The target is the thiamine biosynthesis protein ThiS from Corynebacterium: MDIYINDIPTAIESPQLTDIISNHCNGIRRGIAVAINQRVIPRSQWDTTTVTAGDHLDILTAVQGG

The starting binder is an antibody Fv: VH: QVQLQESGPGLVKPSETLSLTCTVSGGSIDDILDLVGWIRQPPGKGLEWIGSIYDDGSTDYNPSLKSRVTISVDTSKNQFSLKMNSMTAADTAVYYCARLDLIMSVSLREITGIYVEYWGQGTLVTVSS VL: QSALTQPPSVSGAPGQRVAISCTGSSANIGAGSSVHWYQQLPRTAPKLLIYGNSFRASGVPDRFSGSQSGTSASLVITGLQPEDEADYFCQSVDSSTGAWVFGTGTKVTVL

This is the structural model for those sequences.
Amino acid sequence: MDIYINDIPTAIESPQLTDIISNHCNGIRRGIAVAINQRVIPRSQWDTTTVTAGDHLDILTAVQGG
Amino acid sequence: QVQLQESGPGLVKPSETLSLTCTVSGGSIDDILDLVGWIRQPPGKGLEWIGSIYDDGSTDYNPSLKSRVTISVDTSKNQFSLKMNSMTAADTAVYYCARLDLIMSVSLREITGIYVEYWGQGTLVTVSS
Amino acid sequence: QSALTQPPSVSGAPGQRVAISCTGSSANIGAGSSVHWYQQLPRTAPKLLIYGNSFRASGVPDRFSGSQSGTSASLVITGLQPEDEADYFCQSVDSSTGAWVFGTGTKVTVL
Repeated sequence: MDIYINDIPTAIESPQLTDIISNHCNGIRRGIAVAINQRVIPRSQWDTTTVTAGDHLDILTAVQGG
Repeated sequence: QVQLQESGPGLVKPSETLSLTCTVSGGSIDDILDLVGWIRQPPGKGLEWIGSIYDDGSTDYNPSLKSRVTISVDTSKNQFSLKMNSMTAADTAVYYCARLDLIMSVSLREITGIYVEYWGQGTLVTVSS
Repeated sequence: QSALTQPPSVSGAPGQRVAISCTGSSANIGAGSSVHWYQQLPRTAPKLLIYGNSFRASGVPDRFSGSQSGTSASLVITGLQPEDEADYFCQSVDSSTGAWVFGTGTKVTVL
């Protein structure tokens, strides 16, 4: 199925949010924040969140200050 | 439900090093150590952030404690730890391990904060002869 | 050392509305850093109540609400209940250093 990650059309194999995050951030990163369709998804809800075709995800990583 | 449990000594002598471990359990967490930290509360007083550690191993420490603090992670045991050197009576407090989360502004597409998602039970550490 | 300023105590009768202010500065709340709120019941660990200025944590009743304006934030409790008697702390970060800043704490008393 297809979704949008940071405005980029992206084909995904799994609708599970944790799988999508893991595949998007395939290296070690400094913290991650997620929103789906302009709604923030807190870390505690990632394990129970799935996406549907056409969903818009914002996946941000913390940037080292400065 | 994610659970955090502190373990370590409840009594530490002045000038010695505090060593605490936090074990994270519960829930279906694939990477449970991606953002964790330590916060303390002197008895009857407010909260003080000690430091945070990210999944890339980088750390942020409270500037007032930075010279004496080390936070580390053992991913193989779902544990992270706090070491604090040169303990004094002023360091007597309840110590909480914490699982942290980031928040964004969706409109600005910027990370705007960090907060405690889950707190440990807390462990009292007394610094006394 | 900078802390976010909160009133030491507020009180209300059951069913009433109370508001807790959290006053920061241009270095934290005024720079766009989010405000988070924690409830600490007697002899327990704090618990997340509000994050990102206004989002309620899972299981938090909608009688709790948060807001932010300028350099300040507010936690409002409507329909005050006896179990709301607790200490409440706000928290933000310094936008330039990332250092955490906790509020001074507010004891809510239910009359």

Residues are numbered sequentially along each chain. H: and L: mark the binder's heavy and light chains, and unprefixed residues belong to the target. At the outset, CDR-H3 lies across a largely nonpolar patch formed by Ala33, Val34, Ala35, Val40 and Leu60. Acidic residues in CDR-H1 and CDR-H2 meet Arg43, Arg29 and Arg30, while the light chain touches Val40 and Pro42.

All structures and binding effects here are computed, and only experiments could confirm them. Each design is compared with its parent, the best design so far.

Problem: Determine whether H:V36W/H:V106P/L:S95G retains, exceeds or falls short of the starting binder's predicted binding.

Solution: It exceeds it and becomes the parent. In CDR-H3, H:Val106 touches only Gln38, whereas proline also reaches Ala35 and Val40. Its compact ring plausibly suits this nonpolar surface and stiffens the loop. The other two positions make no steady target contact, but they change together with it, so proline cannot take sole credit.

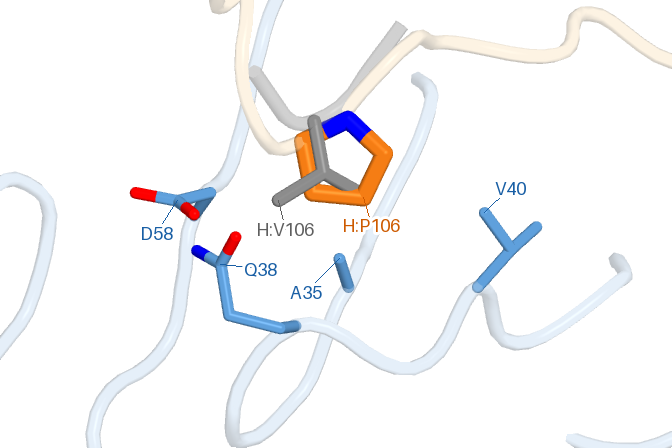
H:V106P beside Ala35, Gln38 and Val40, with the old side chain gray, the new one orange and target residues blue. In every panel, a dashed line is a polar contact in that particular model; the description keeps to bonds found in a majority of the models.

Problem: H:R99F/H:P106R/H:R109A: keep or toss, binding-wise?

Solution: Toss; predicted binding worsens. H:Phe99 replaces a positive charge near Arg43 with packing, which looks helpful. However, H:Arg106 loses proline's contacts, and H:Ala109 gives up salt bridges to Asp7 and Asp58. These CDR-H3 losses probably outweigh any relief from repulsion.

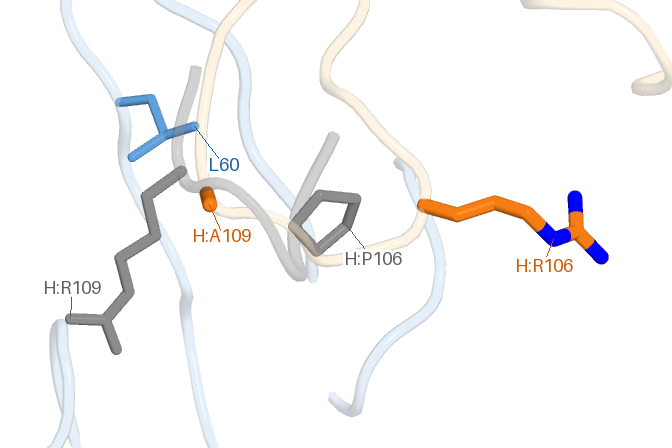
H:P106R/H:R109A near Leu60, with the parent laid onto the new pose.

Problem: Rank H:L35Y/H:I103G/H:M104L against the parent: which is predicted to bind more strongly?

Solution: The parent, by far. In the parent, H:Leu35 of CDR-H1 touches Gly31, H:Ile103 touches Val40, and H:Met104 spreads over Ala33, Val34, Ala35, Asp58 and Leu60. The variant has no reliable modelled pose, so contacts cannot show which substitution is responsible.

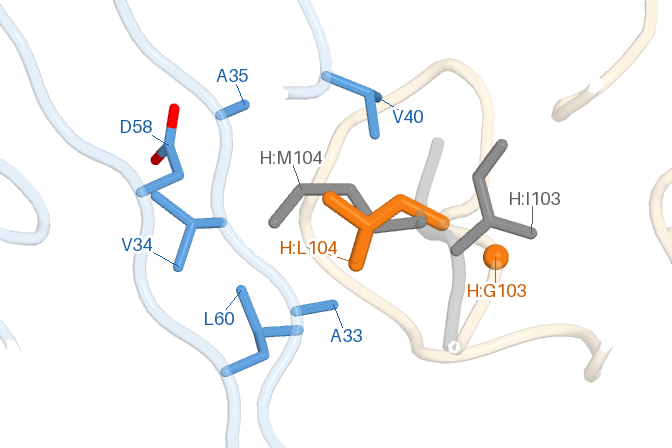
H:I103G/H:M104L with Ala33, Val34, Ala35, Val40, Asp58 and Leu60.

Problem: Can you tell whether predicted binding gets worse or better with H:S107H/H:E117L?

Solution: Worse, most likely. H:Glu117 in CDR-H3 hydrogen-bonds to both the side chain and backbone of Ser44. Leucine still rests against Arg43 and Ser44 but cannot form those bonds, a likely cost. Position 107 merely loses a glancing contact with Gln38.

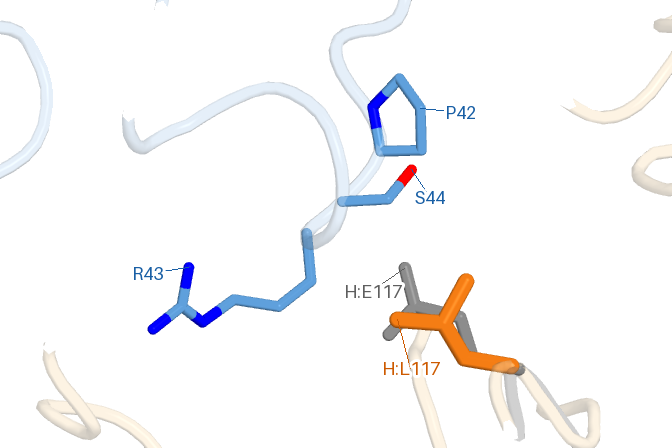
H:E117L beside Pro42, Arg43 and Ser44.

Problem: Determine whether H:D101H retains, exceeds or falls short of the parent's predicted binding.

Solution: It falls far short. H:Asp101 in CDR-H3 lies against Arg43 and hydrogen-bonds to its backbone. With histidine, no dependable pose emerges. This lone substitution shows that the position matters, perhaps because a small, negative hydrogen-bond acceptor fits here better than a bulky ring.

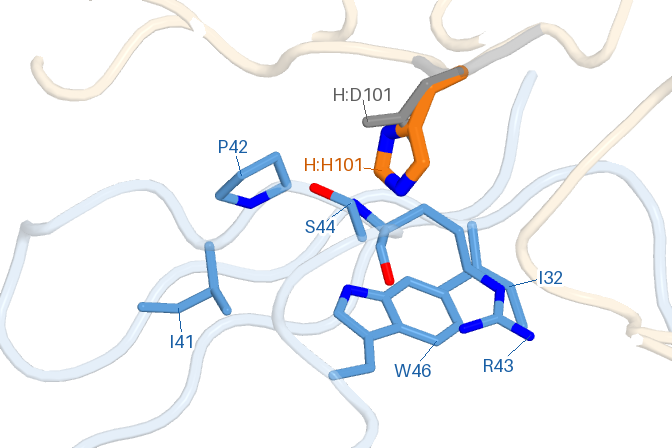
H:D101H laid onto the parent's pose near Pro42, Arg43 and Ser44.

Problem: H:D55E/H:M104L/H:P106F: keep or toss?

Solution: Toss; predicted binding worsens sharply. The pose shifts, and position 55 in CDR-H2 leaves Arg29 and the backbone of Arg30 and Gly31 for Ser44. H:Leu104 keeps only Ala33 and Leu60 among methionine's partners. H:Phe106 reaches Asp58 and Leu60 but loses Val40. The new contacts apparently do not compensate for the rearrangement.

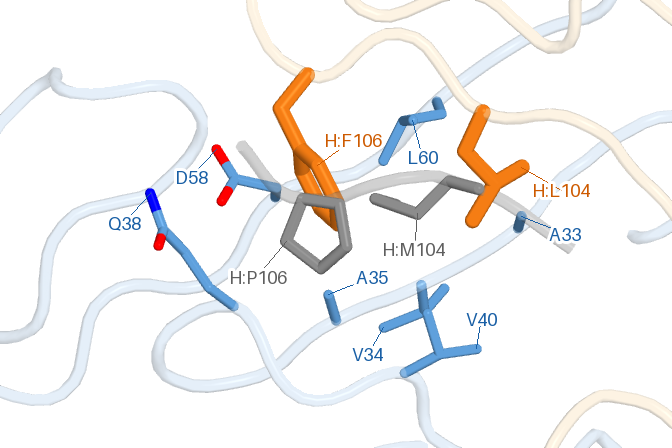
H:M104L/H:P106F with Ala33, Ala35, Gln38, Val40, Asp58 and Leu60.

Problem: Rank H:S28E/H:D101N against the parent for predicted binding.

Solution: The parent is much stronger. Its H:Ser28, in CDR-H1, and H:Asp101 both hydrogen-bond to Arg43, while the variant cannot be placed with confidence. Asparagine keeps aspartate's size but not its charge, hinting that charge matters at 101, although H:S28E could also be responsible.

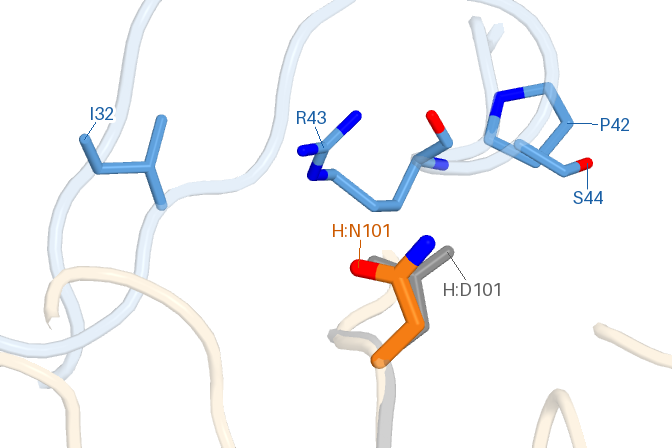
H:D101N laid onto the parent's pose near Pro42, Arg43 and Ser44.

Problem: Does predicted binding get worse or better with H:M104L/H:P106I/H:R109G?

Solution: Worse, most likely. H:Leu104 retains most of methionine's contacts but misses Asp58, and H:Ile106 misses Val40. H:Gly109 has no side chain to pair with Asp7 and Asp58. H:Ile111 packs more widely, but apparently not enough to offset these losses.

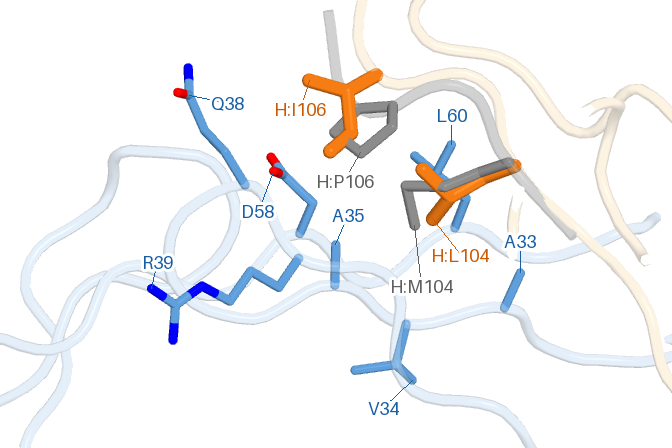
H:M104L/H:P106I with Ala33, Val34, Ala35, Gln38, Asp58 and Leu60.

Problem: Determine whether H:P106F/H:E117Q retains, exceeds or falls short of the parent's predicted binding.

Solution: It falls far short. A large aromatic ring replaces the proline on Ala35, Gln38 and Val40, and a neutral amide replaces the acid bonded to Ser44. Either could be disruptive, but the pose is too uncertain to say which.

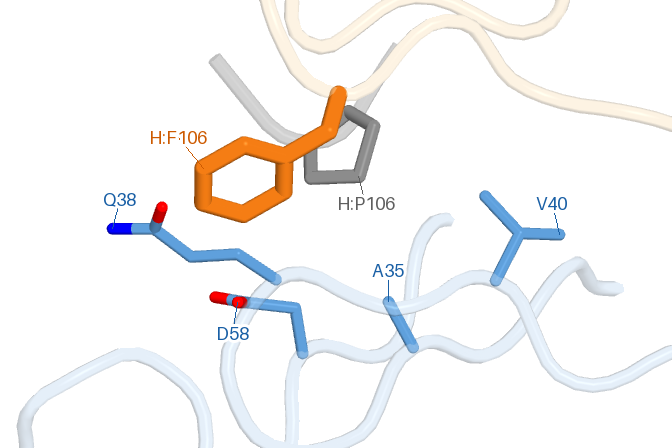
H:P106F beside Ala35, Gln38 and Val40.

Problem: H:L33Q: keep or toss, binding-wise?

Solution: Keep; predicted binding improves, making this the parent. H:Leu33 in CDR-H1 simply rests on Arg29. Glutamine instead packs against Gly31, Ile32 and Trp46, hydrogen-bonds to the backbone of Ile32, and uses its own backbone to bond to Arg43. Its neighbor H:Ile32 gains Ser22 and Trp46, though H:Asp34 loses its salt bridge to Arg43. The amide probably helps by satisfying a backbone group that leucine cannot.

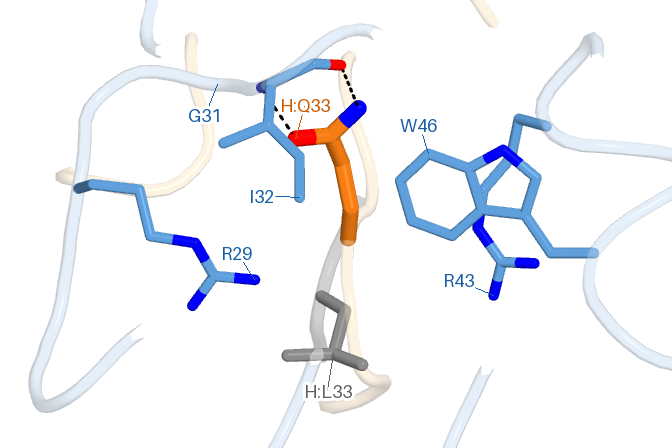
H:L33Q among Arg29, Gly31, Ile32, Arg43 and Trp46.

Problem: Rank H:D60Y/H:P106V/L:N53S against the new parent for predicted binding.

Solution: The parent appears stronger. Tyrosine at 60 in CDR-H2 touches Gly65 but exchanges a salt bridge to Arg30 for a neutral hydrogen bond. Valine at 106 again reaches only Gln38, and H:Ile32 loses Ser22 and Trp46. Any of these could contribute. Light-chain position 53 has no steady contact either way.

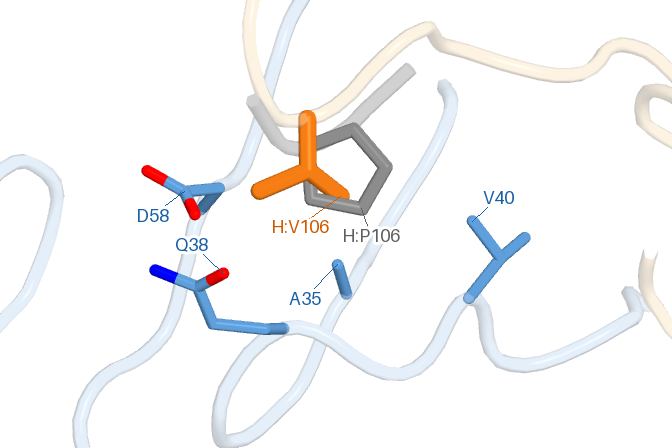
H:P106V beside Ala35, Gln38 and Val40.

Problem: Can you tell whether predicted binding gets worse or better with H:Y54N/H:D60H/H:S107Y?

Solution: Much worse, most likely. H:Asn54 stays on Arg30 and adds a bond to the Gly31 backbone. H:His60, however, trades the Arg30 salt bridge for a bond to the Gly66 backbone, and H:Tyr107 finds no steady partner. H:Gln33 also loses its Ile32 and Arg43 hydrogen bonds. Both replacements of H:Asp60 accompany a decline, suggesting that Arg30 prefers an acidic partner.

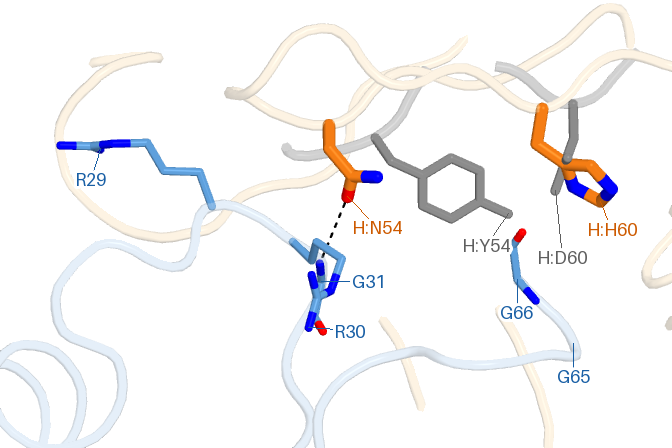
H:Y54N/H:D60H with Arg30, Gly31 and Gly66.

Problem: Determine whether H:I103A/H:Y115F retains, exceeds or falls short of the parent's predicted binding.

Solution: It exceeds it and becomes the parent. Both CDR-H3 positions lose contact: 103 leaves Val40, and 115 no longer grazes Pro42. Elsewhere, H:Asp101 gains packing on Pro42, H:Asp55 on Arg30, and H:Gln33 on Arg43 in place of its hydrogen bond there. Smaller side chains may let the loops settle, but the contacts do not clearly explain the gain or assign it to either substitution.

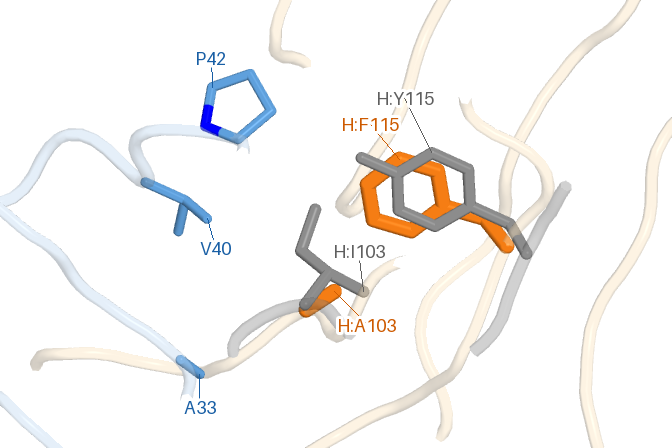
H:I103A/H:Y115F near Ala33, Val40 and Pro42.

Problem: H:D31R/H:D55N/H:R109I: keep or toss?

Solution: Toss; predicted binding drops steeply. Each substitution removes salt bridges: H:Asp31 with Arg43, H:Asp55 with Arg29, and H:Arg109 with Asp7 and Asp58. H:Arg31 moves to Ile28, H:Asn55 keeps only backbone hydrogen bonds, and H:Ile109 scarcely reaches Leu60. Although H:Asp30 takes over at Arg43, the overall loss of charge pairing is the likely cause.

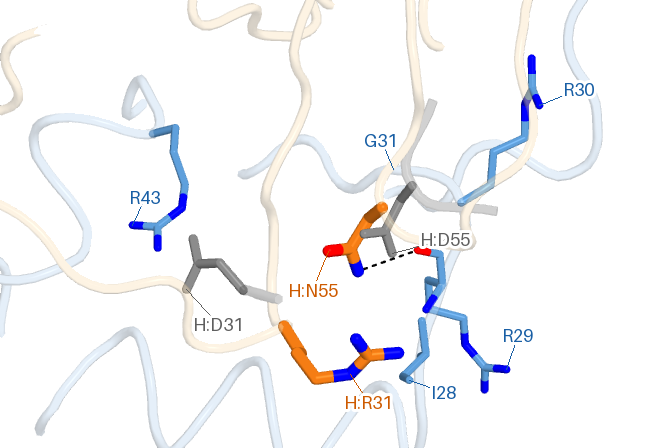
H:D31R/H:D55N with Ile28, Arg29, Arg30 and Arg43.

Problem: Rank H:R99Q/L:Y51L against the parent for predicted binding.

Solution: The parent appears stronger. Glutamine at 99 removes the like charge near Arg43, but also the packing against it. The framework residue L:Tyr51 covers Val40 and Pro42 and hydrogen-bonds to the Val40 backbone, whereas leucine only brushes Val40. Losing the ring and hydroxyl is a plausible cost.

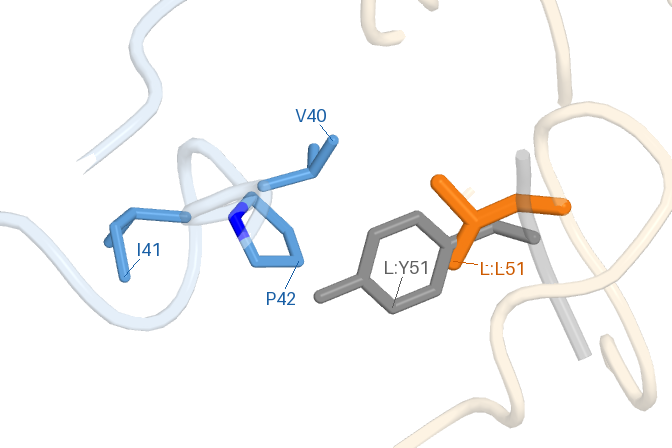
L:Y51L beside Val40, Ile41 and Pro42.

The best design carries H:L33Q/H:V36W/H:I103A/H:V106P/H:Y115F/L:S95G and is predicted to bind far better than the starting binder: VH: QVQLQESGPGLVKPSETLSLTCTVSGGSIDDIQDLWGWIRQPPGKGLEWIGSIYDDGSTDYNPSLKSRVTISVDTSKNQFSLKMNSMTAADTAVYYCARLDLAMSPSLREITGIFVEYWGQGTLVTVSS VL: QSALTQPPSVSGAPGQRVAISCTGSSANIGAGSSVHWYQQLPRTAPKLLIYGNSFRASGVPDRFSGSQSGTSASLVITGLQPEDEADYFCQSVDGSTGAWVFGTGTKVTVL

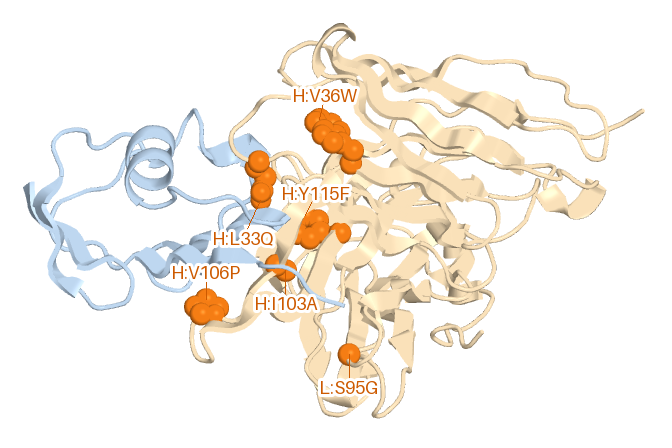
The final complex, with the target pale blue, the binder pale orange and side chains that differ from the start as orange spheres.

For this target, the predictions favor a nonpolar center surrounded by matched charges and hydrogen bonds. On the patch around Ala35, Val40 and Leu60, they favor long, flexible H:Met104 and compact H:Pro106, with aromatic L:Tyr51 covering Val40 and Pro42. The target's arginines suit acids: H:Asp55 for Arg29, H:Asp60 for Arg30, and H:Asp31 and H:Asp101 for Arg43. Asp7 and Asp58 suit the long, positive H:Arg109. Hydrogen bonds come from H:Gln33 to the Ile32 backbone and from H:Glu117 to Ser44, while a small alanine suffices at H:103.

The evidence is cleanest for H:Gln33 and H:Asp101, the only positions changed alone. The predictions discourage replacing H:Asp101, removing paired charges, swapping H:Met104 for leucine or putting bulky side chains at H:106. Removing the like charge at H:Arg99 brings no predicted gain in either combination tried.